Scientist: The target is ribonuclease VapC: MRSENNTLFLLDTSAWLAYMEDEEGADRVEEILKTGRILMPFMVLLEIYYISYREKGEEIANRRYALLKSLDFEFLWNLDEAILLTAGRFKALHRLSLADAIIAAIAKIRGAILVHKDPEYEALGQEVDQECPIRKLKRRICF

The starting minibinder is: MKKIYNDDEIVKELGKRMGDDYRDLLIMIRLSKRFPGNERLQALVKKAKKEHPENVEKVYKKLKKGEN

Every structure and change in binding here is predicted, not measured.

The first step puts methionine in place of the binder's Arg34, which touches target Lys34, and valine in place of Pro53, which has no steady contact. Would this variant lose grip?

Colleague: No, its predicted grip tightens, and it becomes the reference, the design that edits build on. Met34 lies against target Glu30, Leu33 and Lys34, while Val53 stays off the interface. Removing a positive charge beside a lysine may help, but the pose also shifts, and neither substitution is isolated.

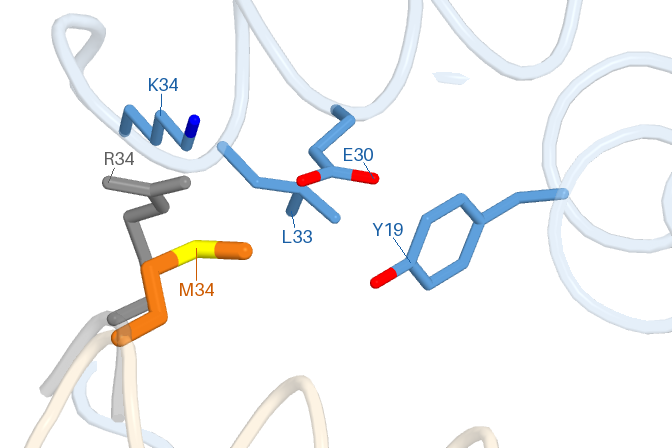
Methionine in place of Arg34, old side chain gray and new orange, with target Tyr19, Glu30, Leu33 and Lys34 in blue. Only one of the repeated predictions is pictured each time, with dashes for its possible hydrogen bonds; the text follows the consensus of the predictions, so the two can differ.

Scientist: Next come valine in place of Leu31, leucine in place of Phe35, valine in place of Glu51 and arginine in place of Asn55. The originals meet target Tyr19 and Leu67, Leu71, Arg63, and Glu59, respectively. Tell me plainly whether this helps or harms.

Colleague: It harms predicted binding greatly. Val31 keeps its neighbours and Arg55 pairs with target Glu59, but Leu35 only grazes the target and Val51 loses a salt bridge. Smaller side chains may fit less snugly.

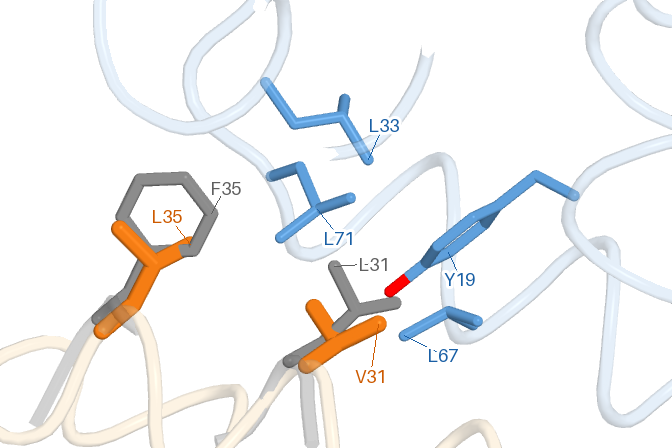
Valine in place of Leu31 and leucine in place of Phe35, with target Tyr19, Leu67 and Leu71.

Scientist: Binder Asp20 forms a salt bridge with target Lys56, and binder Leu44 touches target Ala66. Is binding worse or better with glutamate in place of Asp20 and tyrosine in place of Leu44?

Colleague: Predicted to be worse. Tyr44 hydrogen-bonds to the backbone of target Arg63, but the longer Glu20 loses the salt bridge, perhaps contributing to the decline.

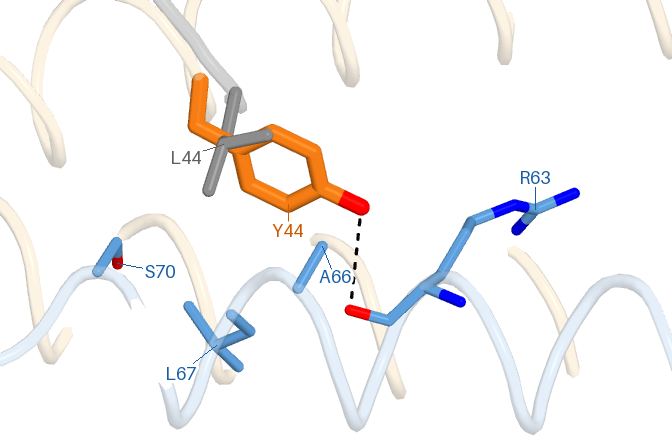
Tyrosine in place of Leu44, with target Arg63, Ala66 and Leu67.

Scientist: Take phenylalanine in place of Asp21, tyrosine in place of Ala48 and lysine in place of Glu57. Asp21 pairs with target Arg63, Ala48 grazes it, and Glu57 has no steady contact. Would the grip loosen?

Colleague: No, it is expected to tighten, and all three enter the reference. Phe21 covers target Glu59, Ile60 and Arg63, and Tyr48 rests on that arginine too. Aromatic rings plausibly suit its long chain and flat charged end.

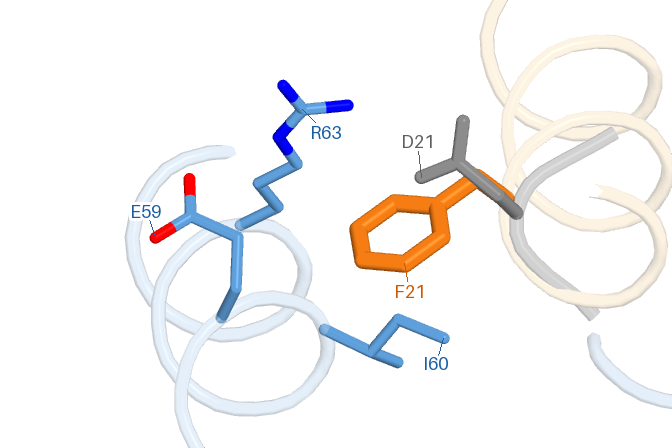
Phenylalanine in place of Asp21, with target Glu59, Ile60 and Arg63.

Scientist: Binder Met28 touches target Arg63, Arg64 and Leu67, and binder Leu31 touches target Tyr19 and Leu67. Do isoleucine in place of Met28 and tryptophan in place of Leu31 help or harm?

Colleague: They harm modelled binding severely. Trp31 reaches further and hydrogen-bonds to target Tyr19, but Ile28 loses both arginines. The large ring may crowd the interface despite its extra contacts.

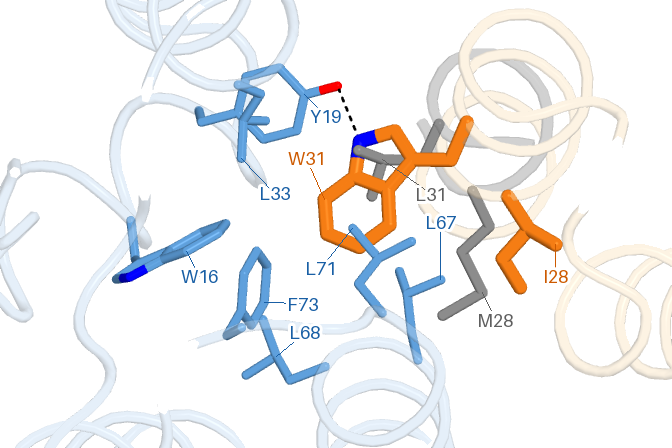
Tryptophan in place of Leu31 and isoleucine in place of Met28, with target Trp16, Tyr19 and Leu67.

Scientist: In the binder's second helix, Leu41 skims target Leu67, Ser70 and Leu71, while Leu44 rests on target Ala66 and Leu67. Is binding worse or better with alanine in place of Leu41 and valine in place of Leu44?

Colleague: Neither; the prediction is about the same, so the reference stays. Both keep their contacts, suggesting that smaller nonpolar residues suffice here.

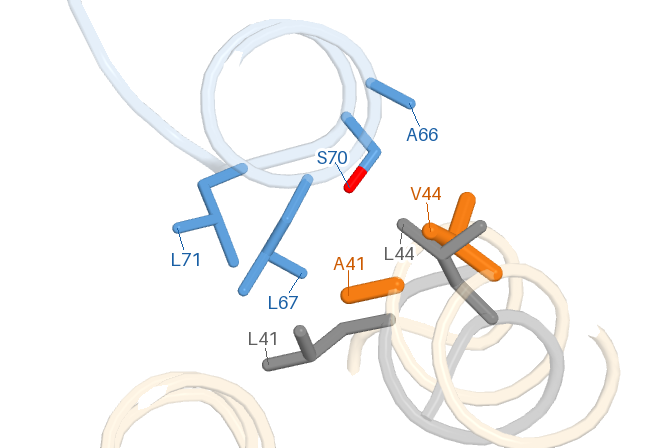
Valine in place of Leu44 and alanine in place of Leu41, with target Ala66, Leu67, Ser70 and Leu71.

Scientist: Consider tryptophan in place of Asp20, aspartate in place of Met28 and valine in place of Phe35. The originals touch target Lys56, the patch around Leu67, and Leu71. Would the binder lose grip?

Colleague: Yes, its predicted grip loosens drastically. No reliable pose emerges, so contacts cannot explain it, though burying a charge against target Leu67 would probably be costly.

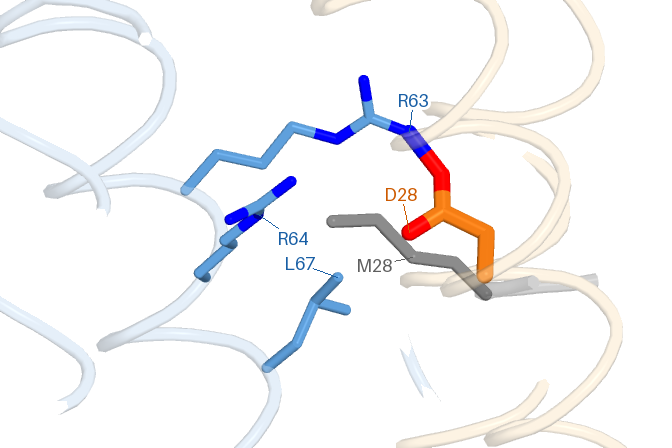
Aspartate in place of Met28, with target Arg63, Arg64 and Leu67.

Scientist: Now glutamate in place of Asp20, tyrosine in place of Phe35, leucine in place of Arg40 and leucine in place of Val45. The first three originals touch target Lys56, Leu71 and Ser70; Val45 lacks steady contact. Plainly, help or harm?

Colleague: Considerable harm is predicted. Tyr35 adds a hydrogen bond to the backbone of target Leu33, while Glu20 again lacks the salt bridge. These modest changes hardly explain so large a drop.

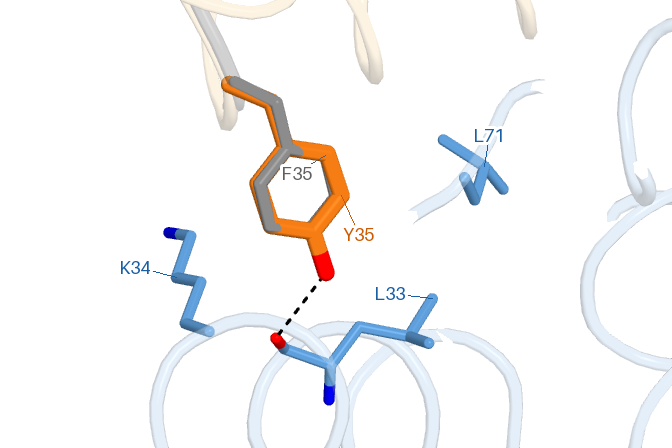
Tyrosine in place of Phe35, with target Leu33, Lys34 and Leu71.

Scientist: What about methionine in place of Asp20, tryptophan in place of Ile27, phenylalanine in place of Met28 and tryptophan in place of Tyr48? Together the originals cover target Tyr19, Met20, Lys56, Arg63, Arg64 and Leu67. Worse or better?

Colleague: Neither; computed binding is about unchanged, and nothing is kept. Both tryptophans reach target Leu67, and that added packing may offset the lost salt bridge to target Lys56.

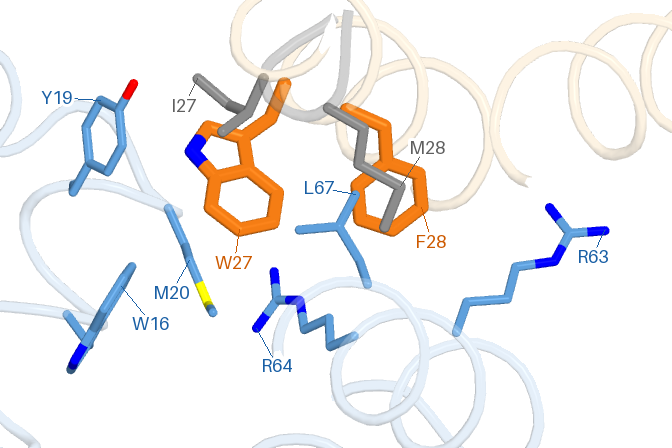
Phenylalanine in place of Met28 and tryptophan in place of Ile27, with target Tyr19, Arg64 and Leu67.

Scientist: Next are asparagine in place of Met34, leucine in place of Phe35 and histidine in place of Leu41. Met34 touches target Glu30, Leu33 and Lys34; the others border target Leu71. Would this variant lose grip?

Colleague: Yes, its modelled grip loosens sharply. His41 hydrogen-bonds to target Ser70 and Leu35 reaches target Phe73, but Asn34 retains only target Lys34. Polar residues may suit these largely greasy spots poorly.

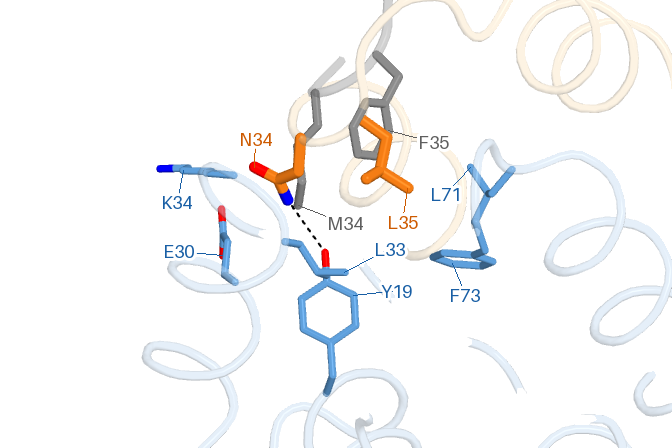
Asparagine in place of Met34 and leucine in place of Phe35, with target Leu33, Lys34, Leu71 and Phe73.

Scientist: In the binder's loop, Phe35 touches target Leu71 and Asn38 hydrogen-bonds to the backbone of target Ser70, a residue that binder Arg40 also touches. Do tryptophan in place of Phe35, histidine in place of Asn38 and serine in place of Arg40 help or harm?

Colleague: They harm predicted binding badly. Trp35 adds target Leu33 and His38 keeps the hydrogen bond, but Ser40 scarcely reaches the target. Lost packing or a crowded loop could be responsible.

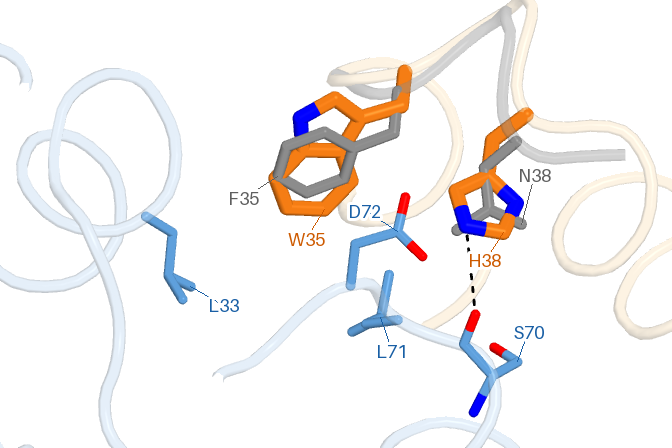
Tryptophan in place of Phe35 and histidine in place of Asn38, with target Leu33, Ser70 and Leu71.

Scientist: Take phenylalanine in place of Met28, leucine in place of Phe35, lysine in place of Arg40 and phenylalanine in place of His52. The first three originals touch the target's Leu67 patch, Leu71 and Ser70; His52 has no steady partner. Is binding worse or better?

Colleague: Better in the prediction, and all four join the reference. Phe28 lies on target Arg64 and Leu67, Lys40 keeps target Ser70, Leu35 makes only glancing contact, and Phe52 none that persists. Binder Tyr48 gains a hydrogen bond to the backbone of target Arg63. The helices may seat better, though no single substitution can take credit.

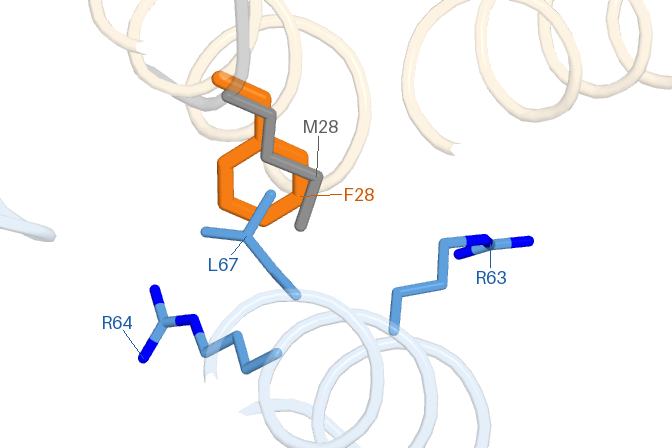
Phenylalanine in place of Met28, with target Arg63, Arg64 and Leu67.

Scientist: Now tyrosine in place of Phe21, serine in place of Lys40, methionine in place of Leu41 and glutamine in place of Glu51. Phe21 and Glu51 engage target Arg63; the others touch target Leu67, Ser70 and Leu71. Would the grip loosen?

Colleague: Yes, it is expected to. Tyr21 and Met41 preserve their contacts, but Ser40 and Gln51 hardly reach the target, and binder Tyr48 loses its hydrogen bond. Losing the salt bridge to target Arg63 may contribute.

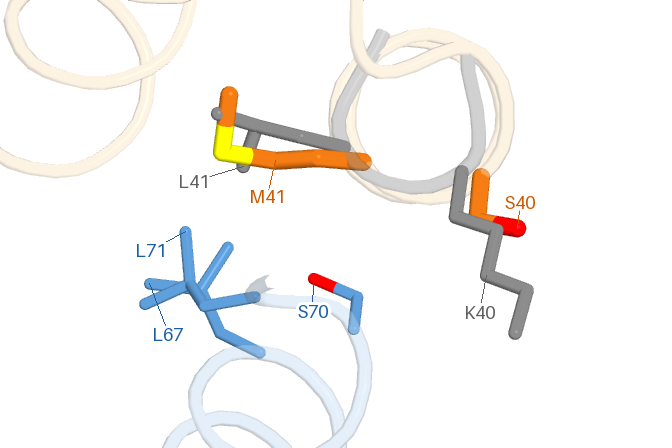
Methionine in place of Leu41 and serine in place of Lys40, with target Leu67, Ser70 and Leu71.

Scientist: Binder Arg30 forms a salt bridge with target Glu30, and binder Val45 brushes target Leu67. Tell me whether methionine in place of Arg30 and isoleucine in place of Val45 help or harm.

Colleague: They harm computed binding. Met30 only grazes the glutamate and Ile45 gains nothing, so the missing charge pair is the likelier cause.

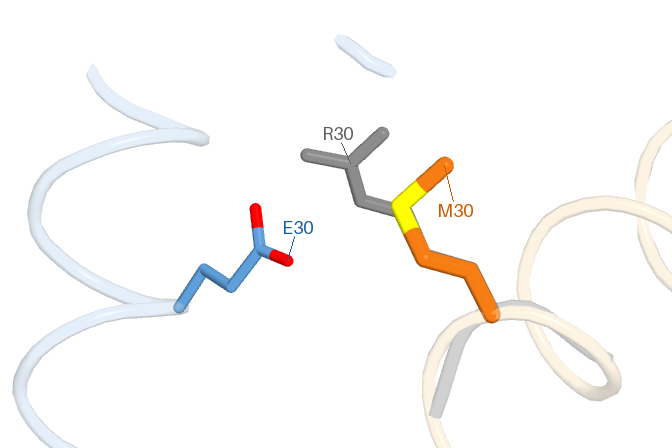
Methionine in place of Arg30, with target Glu30.

Scientist: Consider lysine in place of Asp24, lysine in place of Arg30 and serine in place of Leu31. The first two originals pair with target Arg64 and Glu30, and Leu31 touches target Leu71. Worse or better?

Colleague: Predicted to be far worse, with no dependable pose to interpret. Lys24 might repel target Arg64, and serine probably sacrifices hydrophobic packing.

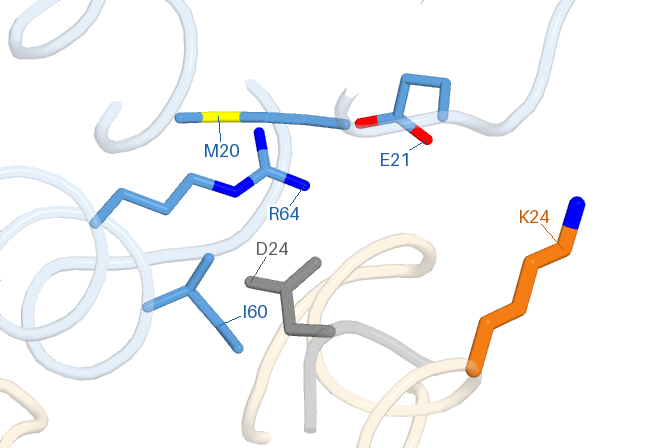
Lysine in place of Asp24, laid onto the reference's pose, with target Met20, Glu21, Ile60 and Arg64.

Scientist: Binder Asp20 meets target Lys56 and Ile60, and binder Lys40 meets target Ser70. With lysine in place of Asp20 and isoleucine in place of Lys40, would the binder lose grip?

Colleague: Yes, its predicted grip loosens greatly. Both keep their neighbours, but the salt bridge to target Lys56 disappears, as does binder Tyr48's hydrogen bond. Repulsion between the facing lysines is a plausible contributor.

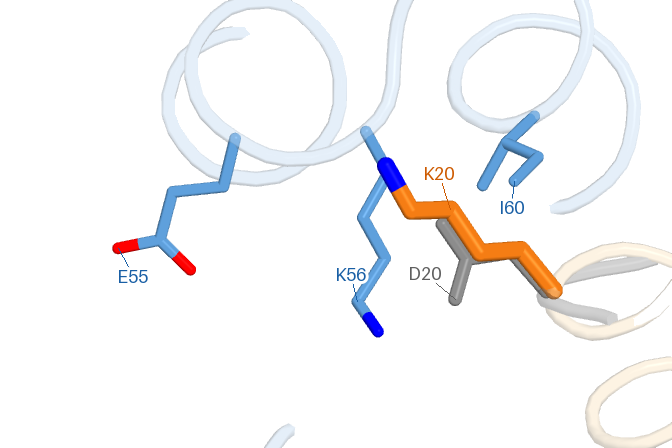
Lysine in place of Asp20, with target Glu55, Lys56 and Ile60.

Scientist: Which design is best overall?

Colleague: The reference carrying steps one, four and twelve, predicted with a confident interface to bind far better than the start: MKKIYNDDEIVKELGKRMGDFYRDLLIFIRLSKMLPGNEKLQALVKKYKKEFVENVKKVYKKLKKGEN

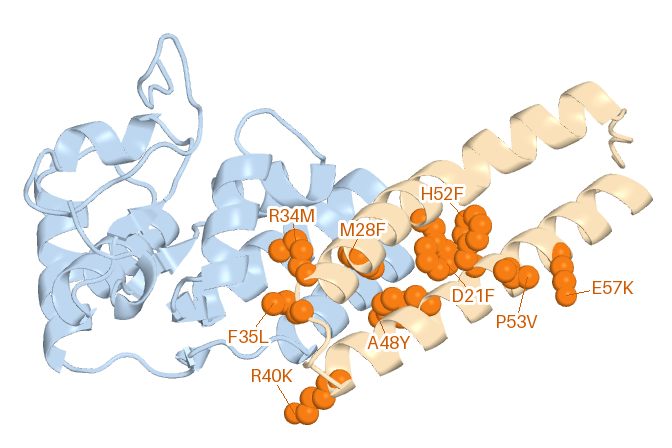
The final complex, target pale blue and binder pale orange, with side chains that differ from the start as orange spheres.

Scientist: What does this target want from a binder?

Colleague: The predictions favor hydrophobic packing on target Tyr19, Leu67 and Leu71, supplied by binder Ile27, Phe28, Leu31, Leu41 and Leu44; the last two tolerate smaller side chains. They also favor binder Met34 against target Glu30 and Lys34, aromatic rings at binder positions 21 and 48 around target Arg63, and binder Asn38 plus a long, basic residue at 40 beside target Ser70. Binder Asp20, Asp24, Arg30 and Glu51 provide opposite charges for target Lys56, Arg64, Glu30 and Arg63, respectively.

They disfavor positive charge at binder positions 20 and 24, small polar residues at 28, 34 and 40, and resizing Leu31. Since the substitutions all come in groups, each preference remains an inference.